The target is a nucleotidyltransferase domain-containing protein from Chloroflexota.

Target sequence: MPREYTRTNTRKTNRVARERGATYKTAPARAEFKRVTRKQINAVVQKIVDEFNPEKVILFGSYAYGKPNIDSDVDMLVVMESDERPAPRTSRVIGAVHGKTFPMDLIVRTPAEIAHRLAIGDFFIEEIVGMGKVLYERRTA

Starting binder: MESEEYEELYFILKRLREMLYYKKIYLLRKADENGISADVEMDIESLFHRFKRILRRIRRRLR

Modelled complex:
């Protein structure tokens, strides 16, 4: 039974060995980069605002302070109260914007989490807060 | 020459990110059971985000 359980498998993984043949598309296509517009971004932000009543939504990454390209996601930090752990909370917000028409990457944090991460020197949060563009901020007005 | 080395590096890193992405989802789905603190969870999310940004920069240089 276990006599032959050798792992002859090593060679047969195949998974990565075919990467060069897998894409088989070497022609430099005229990859037409369509920049995601602020109007498209604002539509998603409004849906998040309507469903989650966040305190703030911050655009960061290449769409905020860089040069986006065809591979860029629209990166946003959503600040809202929640009793959930970060990952399930993020999944729920992503699910609510299901059917988006452009690539996006969402990070969802509570105000207390933001304050804590800044206090311990989280360079990622520092970059977002310091360089990001506020797309929405809740006020009584 | 050097371009060939960068192409191989990109392929390796892209593959590694793909393999780790599924393990990340699996682990974080049960973060409490796996003893993963909220701080570590947030660290993992930020690292993956930064990984994607670096990978895109490398890809641009291959063109």
């Amino acid at each position: 039974m276990p006599r032959e359980y050798t792992r002859t498998n090593t060679r047969k993984t195949n998974r990565v060995a075919r990467e060069r043949g897998a894409t088989y598309k070497t022609a430099p296509a005229r990859a037409e980069f369509k920049r995601v517009t602020r109007k498209q971004i604002n539509a998603v932000v409004q849906k998040i605002v309507d469903e989650f009543n966040p305190e703030k939504v911050i655009l960061f990454g290449s769409y905020a302070y860089g040069k986006p390209n065809i591979d860029s996601d629209v990166d946003m930090l959503v600040v809202m109260e929640s009793d959930e752990r970060p990952a399930p909370r993020t999944s729920r917000v992503i699910g609510a914007v299901h059917g988006k028409t452009f690539p996006m990457d969402l990070i969802v944090r509570t105000p207390a989490e933001i304050a804590h991460r800044l206090a311990i020197g989280d360079f990622f949060i520092e970059e977002i807060v310091g360089m990001g563009k506020v797309l929405y901020e809740r006020r009584t007005a | 020459m050097e371009s060939e080395e960068y192409e191989e590096l990109y392929f390796i890193l892209k593959r590694l990110r793909e393999m780790l992405y599924y393990k990340k989802i699996y682990l974080l789905r049960k973060a409490d059971e796996n003893g993963i603190s909220a701080d570590v969870e947030m660290d993992i999310e930020s690292l993956f985000h930064r990984f994607k940004r670096i990978l895109r920069r490398i890809r641009r240089r291959l063109r």

None of these binders has been made or tested; the structures and binding effects are all computed predictions.

## Mutant 1

Binder L28 rests on target A87, D39 pairs with target H116 and R117, and E45 forms a salt bridge with target R109. Is L28I/D39E/E45P predicted to out-bind the starting design, our initial running best?

No, it falls far short, with no reliable bound structure. Proline removes a charge and probably distorts helix 2, though its effect is not isolated.

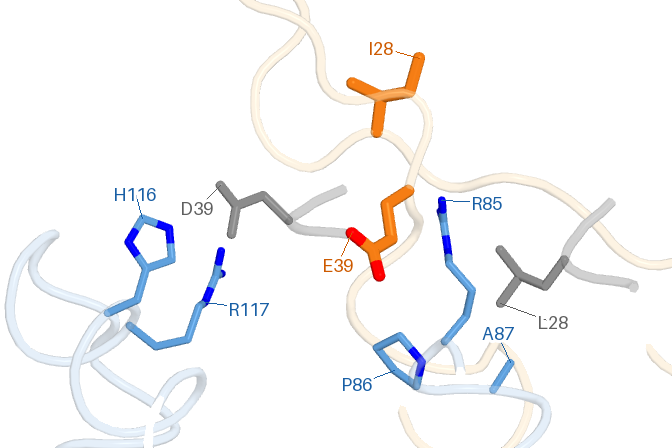
D39E and L28I, overlaid on the earlier pose near target A87, H116 and R117, with old side chains gray, new ones orange and target residues blue. Each close-up shows one of several predicted models, with close polar atoms joined by dashes; the description keeps to bonds found in a majority of the models.

## Mutant 2

Binder A31 grazes target R85, S46 lies against target F124, and R56 touches target S72 and pairs with D73. Does A31L/S46D/R56K improve predicted binding, or is it a liability?

It's a liability, and its placement is uncertain. One possible cause is the cost of burying aspartate's charge against a phenyl ring.

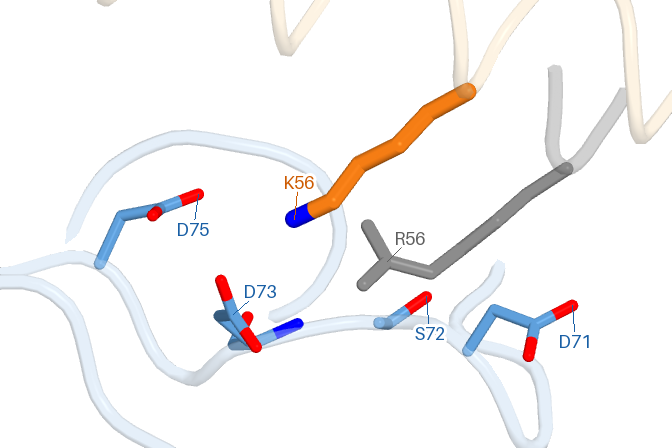
R56K beside target D71, S72, D73 and D75.

## Mutant 3

Binder A31 skims target R85, while D39, E45 and R56 form salt bridges with target R117, R109 and D73, respectively. Would A31G/D39E/E45P/R56N make the binder better?

Probably not; it looks far worse, and no convincing complex emerges. Glycine and proline both tend to destabilize helices, and two charged partners are removed.

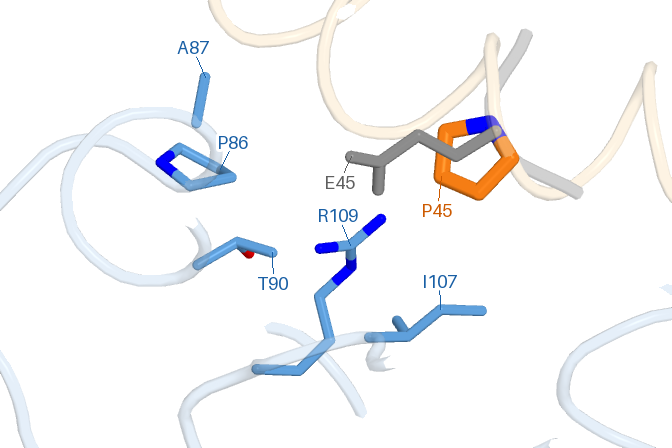
E45P near target I107 and R109.

## Mutant 4

Binder A38, in helix 2, lightly brushes target R85 and P86. Does A38V strengthen predicted binding?

No, it gets much weaker, without a dependable pose. Branched valine may crowd this spot or suit the helix less well, so a light contact need not mean spare room.

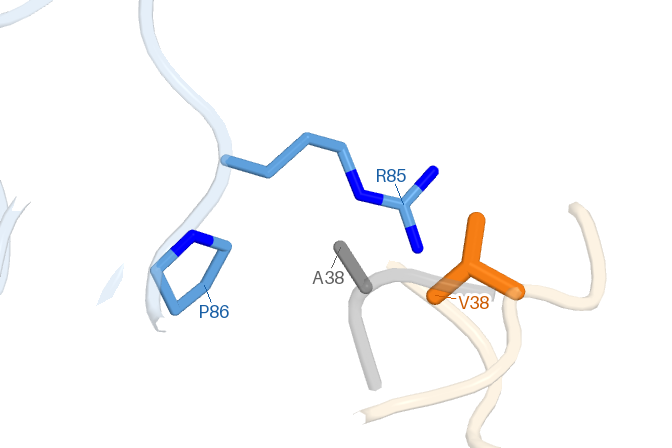
A38V, overlaid on the earlier pose, beside target R85 and P86.

## Mutant 5

Binder F11 touches target V16, which R15 only grazes. D39 engages target H116 and R117, and H49 sits among target F60, D75, D105, I107 and F124, hydrogen-bonding to D105. Is F11R/R15W/D39W/H49T expected to bind better?

No, it is predicted to bind far worse, with no trustworthy placement. Threonine may underfill the pocket around position 49, but the other mutations could matter as much.

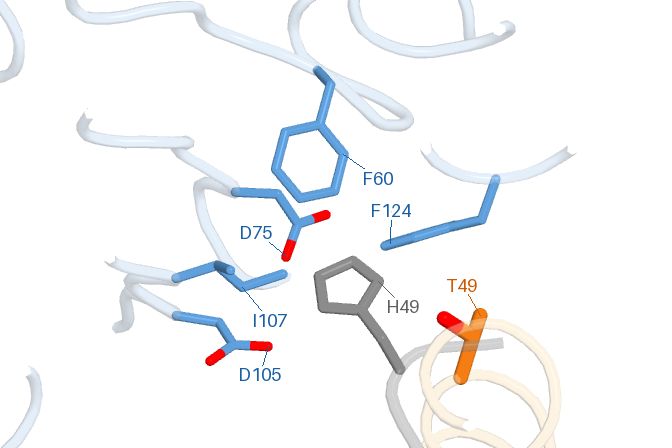
H49T among target F60, D75, D105, I107 and F124.

## Mutant 6

Binder L28 contacts target A87, and K52 bridges target D73 and D105. A38 skims target R85 and P86, while R60 skims target K67 and N69. Would you expect L28M/A38L/K52V/R60K to be a stronger or weaker binder?

Weaker, and its pose is unresolved. Valine cannot replace lysine's salt bridges, and enlarging position 38 may also hurt.

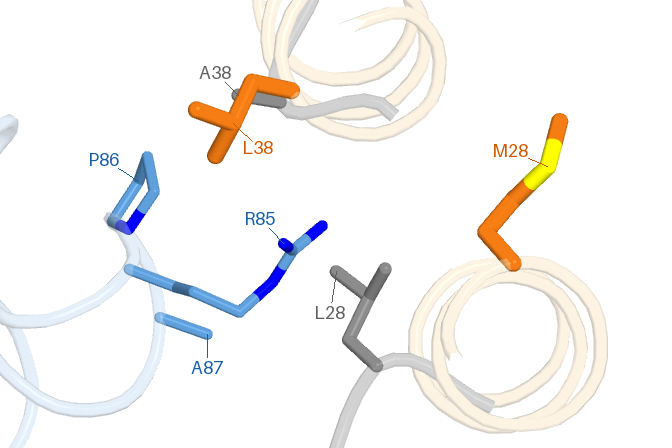
A38L and L28M near target R85, P86 and A87.

## Mutant 7

Binder L28, in helix 1, leans on target A87. Can L28Q out-bind the running best in the predictions?

No, it falls far short and finds no reliable pose. A polar amide probably suits this nonpolar contact poorly, and may also disturb the binder's own packing.

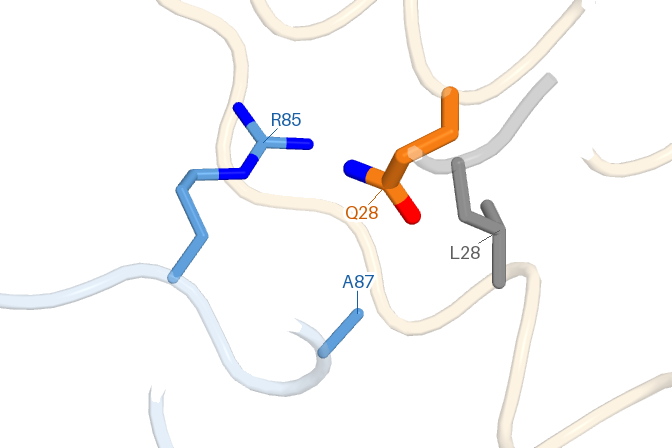
L28Q, overlaid on the earlier pose, near target R85 and A87.

## Mutant 8

Binder E41 pairs with target R85, touches P86 and hydrogen-bonds to the backbone of A87. H49 occupies the pocket by target F60, I107 and F124, and R60 brushes target K67 and N69. Does E41Y/H49F/R60K help predicted binding or harm it?

It helps, and this mutant becomes the running best. Y41 packs against target P86 and A87, F49 keeps histidine's neighbors without the hydrogen bond to target D105, and K60 makes no lasting contact. Both rings plausibly suit these partly nonpolar surfaces, though credit cannot be divided.

The binder also shifts. Its R17 bonds to the backbone of target D71, K24 pairs with target D105, and D32's backbone bonds to target R85, while L28 leaves target A87.

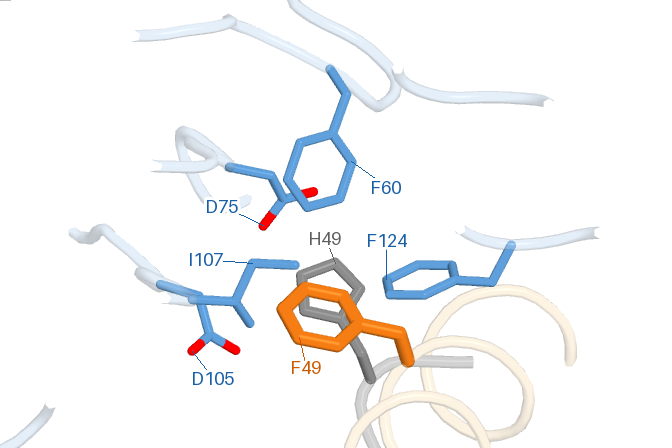
H49F among target F60, D75, D105, I107 and F124.

## Mutant 9

Binder Y10 grazes target R30, I70 and D71, and D32 grips target R85 and A87. E45 touches target I107 and pairs with R109, while R53 pairs with target E127. Would Y10S/D32S/E45Y/R53M make a better binder?

Probably not; it looks much worse, with no credible bound structure. Stripping away several complementary charges at once is the likely reason.

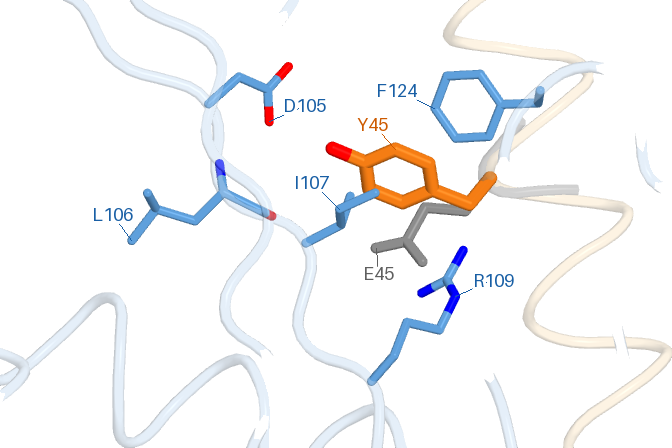
E45Y near target I107, R109 and F124.

## Mutant 10

Binder M42 lies against target R109, E113 and R117. Does M42E strengthen modelled binding?

No, it stays about the same, so the mutation is not kept. E42 forms salt bridges with both arginines but approaches the like charge of target E113. Repulsion and the cost of shedding water may offset the attraction.

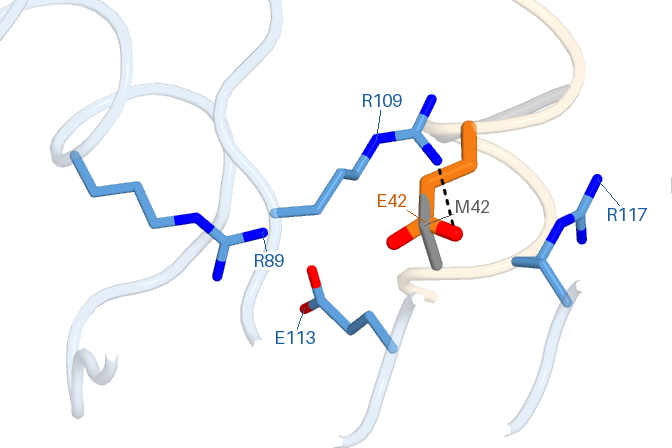
M42E among target R109, E113 and R117.

## Mutant 11

Binder Y21, in helix 1, rests against target D105. Does Y21R make predicted binding go up?

No, it barely changes, and Y21 stays. Arginine trades that packing for a salt bridge with target D73, apparently an even exchange.

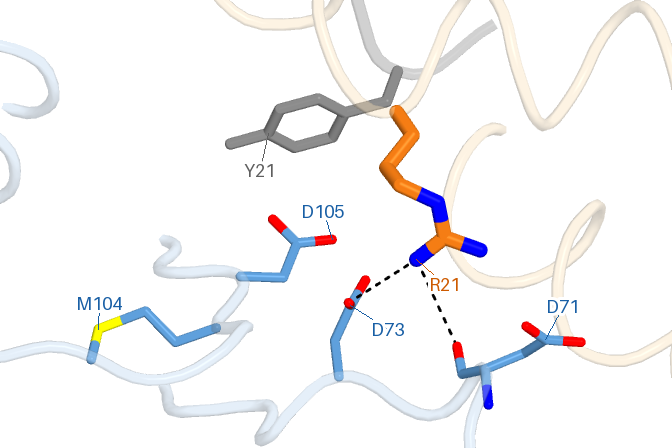
Y21R near target D73 and D105.

## Mutant 12

Binder R15, in helix 1, has no persistent target contact in the running best. With R15E, would you expect a stronger or weaker binder?

Stronger, and it becomes the running best. E15 makes no steady contact either, although binder R56 now touches target N69. The contacts do not really explain the gain; a change in overall charge is one possibility.

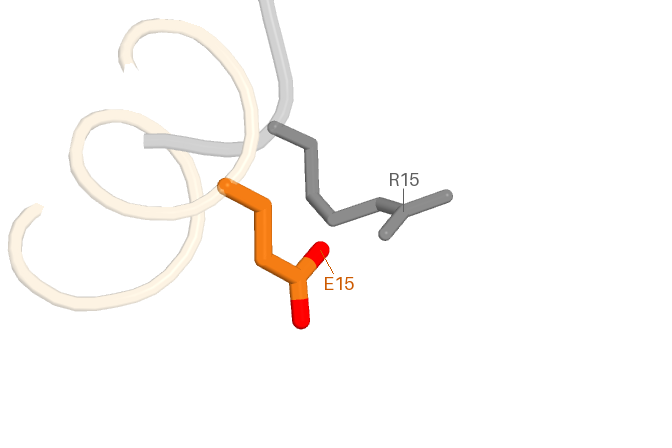
R15E, with no target residue near enough to draw.

## Mutant 13

Binder M42 contacts target R109, E113 and R117, and S46 touches target F124. I54 has no steady target partner, while R59 pairs with target D71. Is M42E/S46T/I54V/R59M predicted to out-bind the running best?

Yes, and all four mutations carry forward. E42 bridges target R109 and R117, T46 stays on target F124, M59 packs against target D71 without a salt bridge, and V54 remains out of contact. Binder Y10 and K14 now engage target D71, while E7 and Y10 release target R30 and R56 leaves target N69.

Since M42E alone was neutral earlier, the gain probably involves the other mutations, perhaps through threonine's extra methyl group or the rearrangement around target D71.

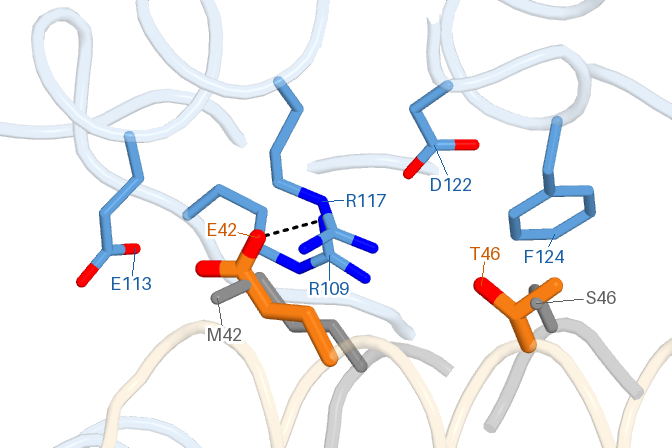
M42E and S46T near target R109, E113, R117 and F124.

## Mutant 14

Binder I58, in helix 2, makes no steady contact with the target. Does I58L improve predicted binding, or is it a liability?

Neither; it's neutral and is not kept. L58 also stays clear of the target. In a shifted pose, binder R63 reaches target N69 and D71 as R56 loses its packing on D71, changes that may cancel.

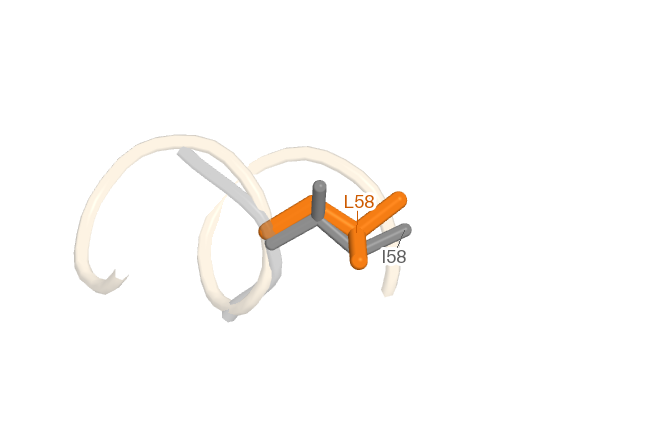
I58L, with the old binder overlaid on the new pose and no target residue near enough to draw.

## Mutant 15

Binder Y21 touches target D105, and D32 holds target R85 and A87. Y41 covers target P86 and A87, while E42 bridges target R109 and R117. Would Y21R/D32N/Y41E/E42M make the binder better?

Probably not; it looks worse. R21 pairs with target D73 and D105, and E41 with target R85. However, N32 loses the salt bridge to R85 and the hold on A87, and M42 only packs. The pose moves, separating binder K14 from target D71 and K24 from target D105.

Y21R and the methionine/glutamate swap at 42 were each neutral earlier, so suspicion falls on positions 32 and 41.

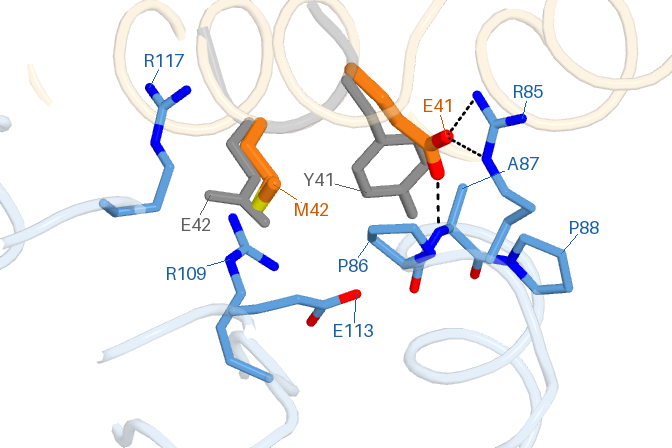
E42M and Y41E near target R85, P86, A87, R109 and R117.

## Mutant 16

Binder E42 pairs with target R109 and R117, close to target E113. Does E42T strengthen computed binding?

No, it stays about the same, and E42 remains. Threonine touches both arginines and hydrogen-bonds to R109, shedding the repulsion along with the salt bridges. As the pose adjusts, binder R63 reaches target N69 and D71, and R56 trades packing on D71 for a bond to the backbone of target K67. Position 42 seems not to need a charge.

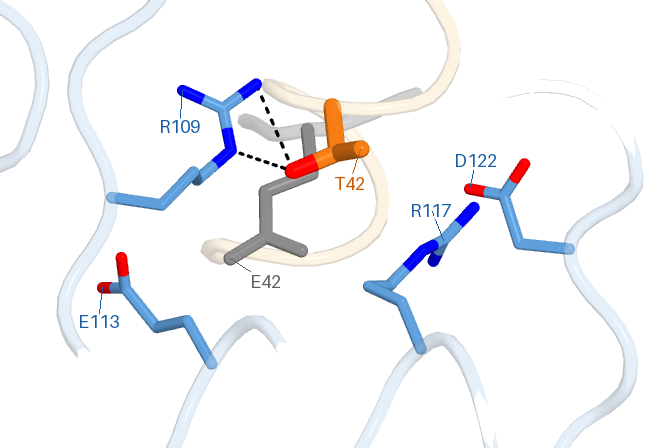
E42T near target R109, E113 and R117.

## Mutant 17

Binder Y41 lies across target P86 and A87. Is Y41V predicted to bind the target better?

No, it binds worse in the model. Valine reaches only P86, and the shifted binder gains a contact between D32 and target P88 but loses K14's salt bridge to target D71. This lone mutation suggests that a small hydrophobic group cannot replace the ring's broad surface.

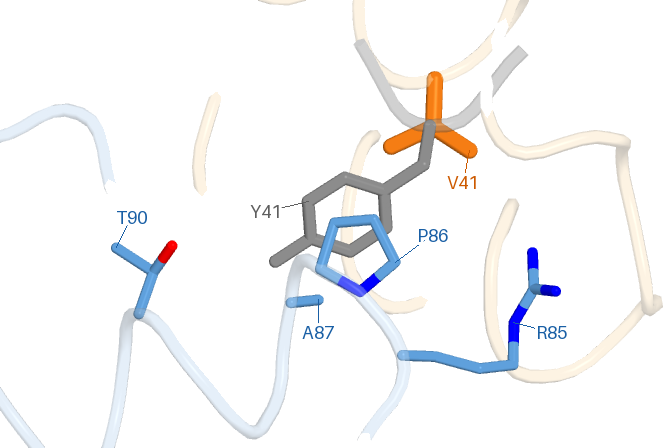
Y41V beside target P86 and A87.

## Mutant 18

Binder Y41 covers target P86 and A87, E42 pairs with target R109 and R117, E45 contacts target I107 and R109, and F49 fills the pocket by target F60 and F124. Would you expect Y41D/E42D/E45D/F49Y to bind more strongly or more weakly?

Much more weakly. D42 and D45 preserve their salt bridges, and D41 pairs with target R85 but leaves A87. Y49 keeps target F60 and F124 while losing D75, D105 and I107. The displaced binder also loses K14's link to target D71 and part of D32's grip. Poorer ring packing at 41 and 49 probably outweighs the charge pairing.

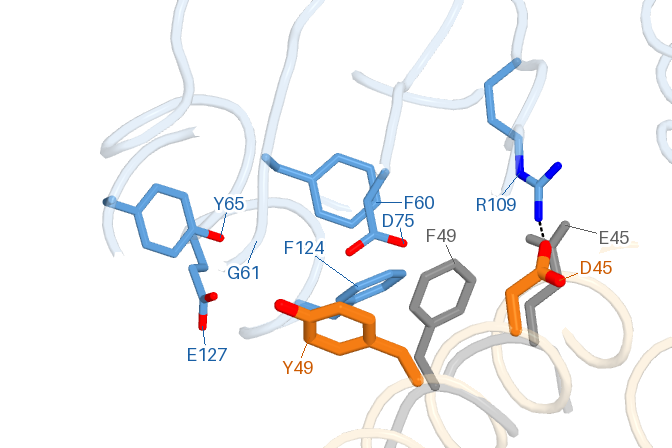
F49Y and E45D, with the old binder overlaid on the new pose, near target F60, D75, R109 and F124.

## Mutant 19

The backbone of binder I36 bonds to target R85, L62 has no steady partner, and R63 brushes target R30, I70 and D71. Can I36L/L62F/R63E out-bind the running best in the predictions?

No, it falls short. L36 retains the backbone bond, and F62's backbone bonds to target R30. E63 hydrogen-bonds to target N69 but sits near the like charge of D71, which may help push the binder out of position. Binder Y10 moves its packing from target D71 to R30, Y21 leaves target D105, and D32 loses its backbone bond to target R85.

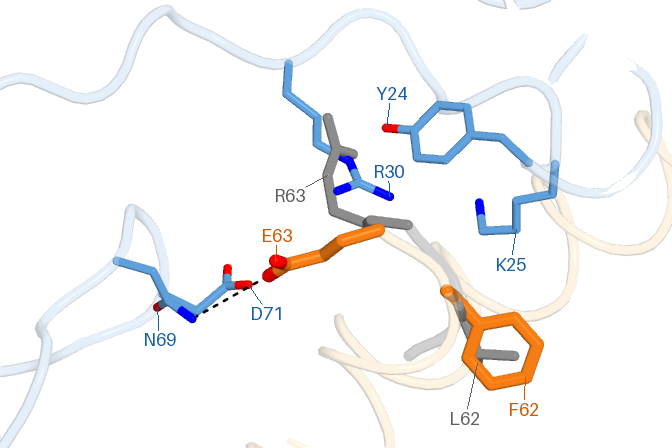
R63E and L62F, with the old binder overlaid on the new pose, near target R30, N69 and D71.

## What the target wants

The best design overall is mutant 13, carrying R15E, E41Y, M42E, S46T, F49 in place of H49, I54V, R59M and R60K. It is predicted to bind far better than the start, with a confidently modelled interface.

Final binder: MESEEYEELYFILKELREMLYYKKIYLLRKADENGISADVYEDIETLFFRFKRVLRRIMKRLR

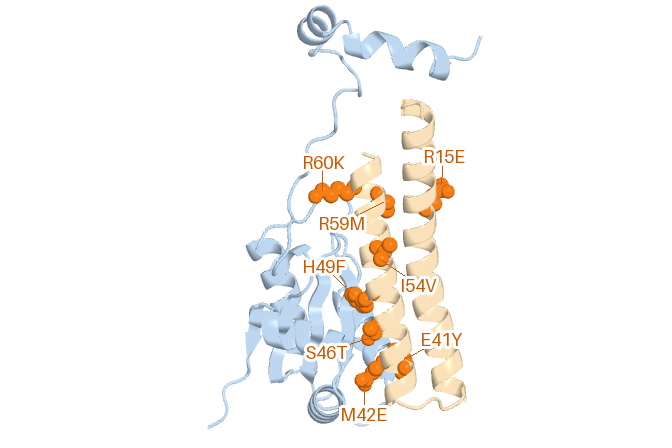
The final complex, with the target pale blue, the binder pale orange and side chains that differ from the start as orange spheres.

The predictions favor nonpolar packing along helix 2: a broad ring at binder position 41 over target P86 and A87, phenylalanine at 49 among target F60, I107 and F124, and a small uncharged residue at 46. The evidence is firmest for Y41, since the other two changed only in groups.

Complementary charges surround this packing. Acidic binder D32, D39, D43 and E45 meet target R85, R117 and R109. Basic binder K14, K24, K52 and R53 meet target D71, D73, D75, D105 and E127, with Y10, R17, R56 and M59 also gathering around D71. Extra salt bridges need not help: position 42 accepts methionine, glutamate or threonine, and 21 accepts tyrosine or arginine. Away from the interface, the predictions prefer glutamate to arginine at 15.

They argue most directly against valine at binder positions 38 and 41 and glutamine at 28. Less certainly, they discourage proline within helix 2, threonine or tyrosine at 49, removing the charges at 32, 45 or 52, and placing an acid against target F124 or D71.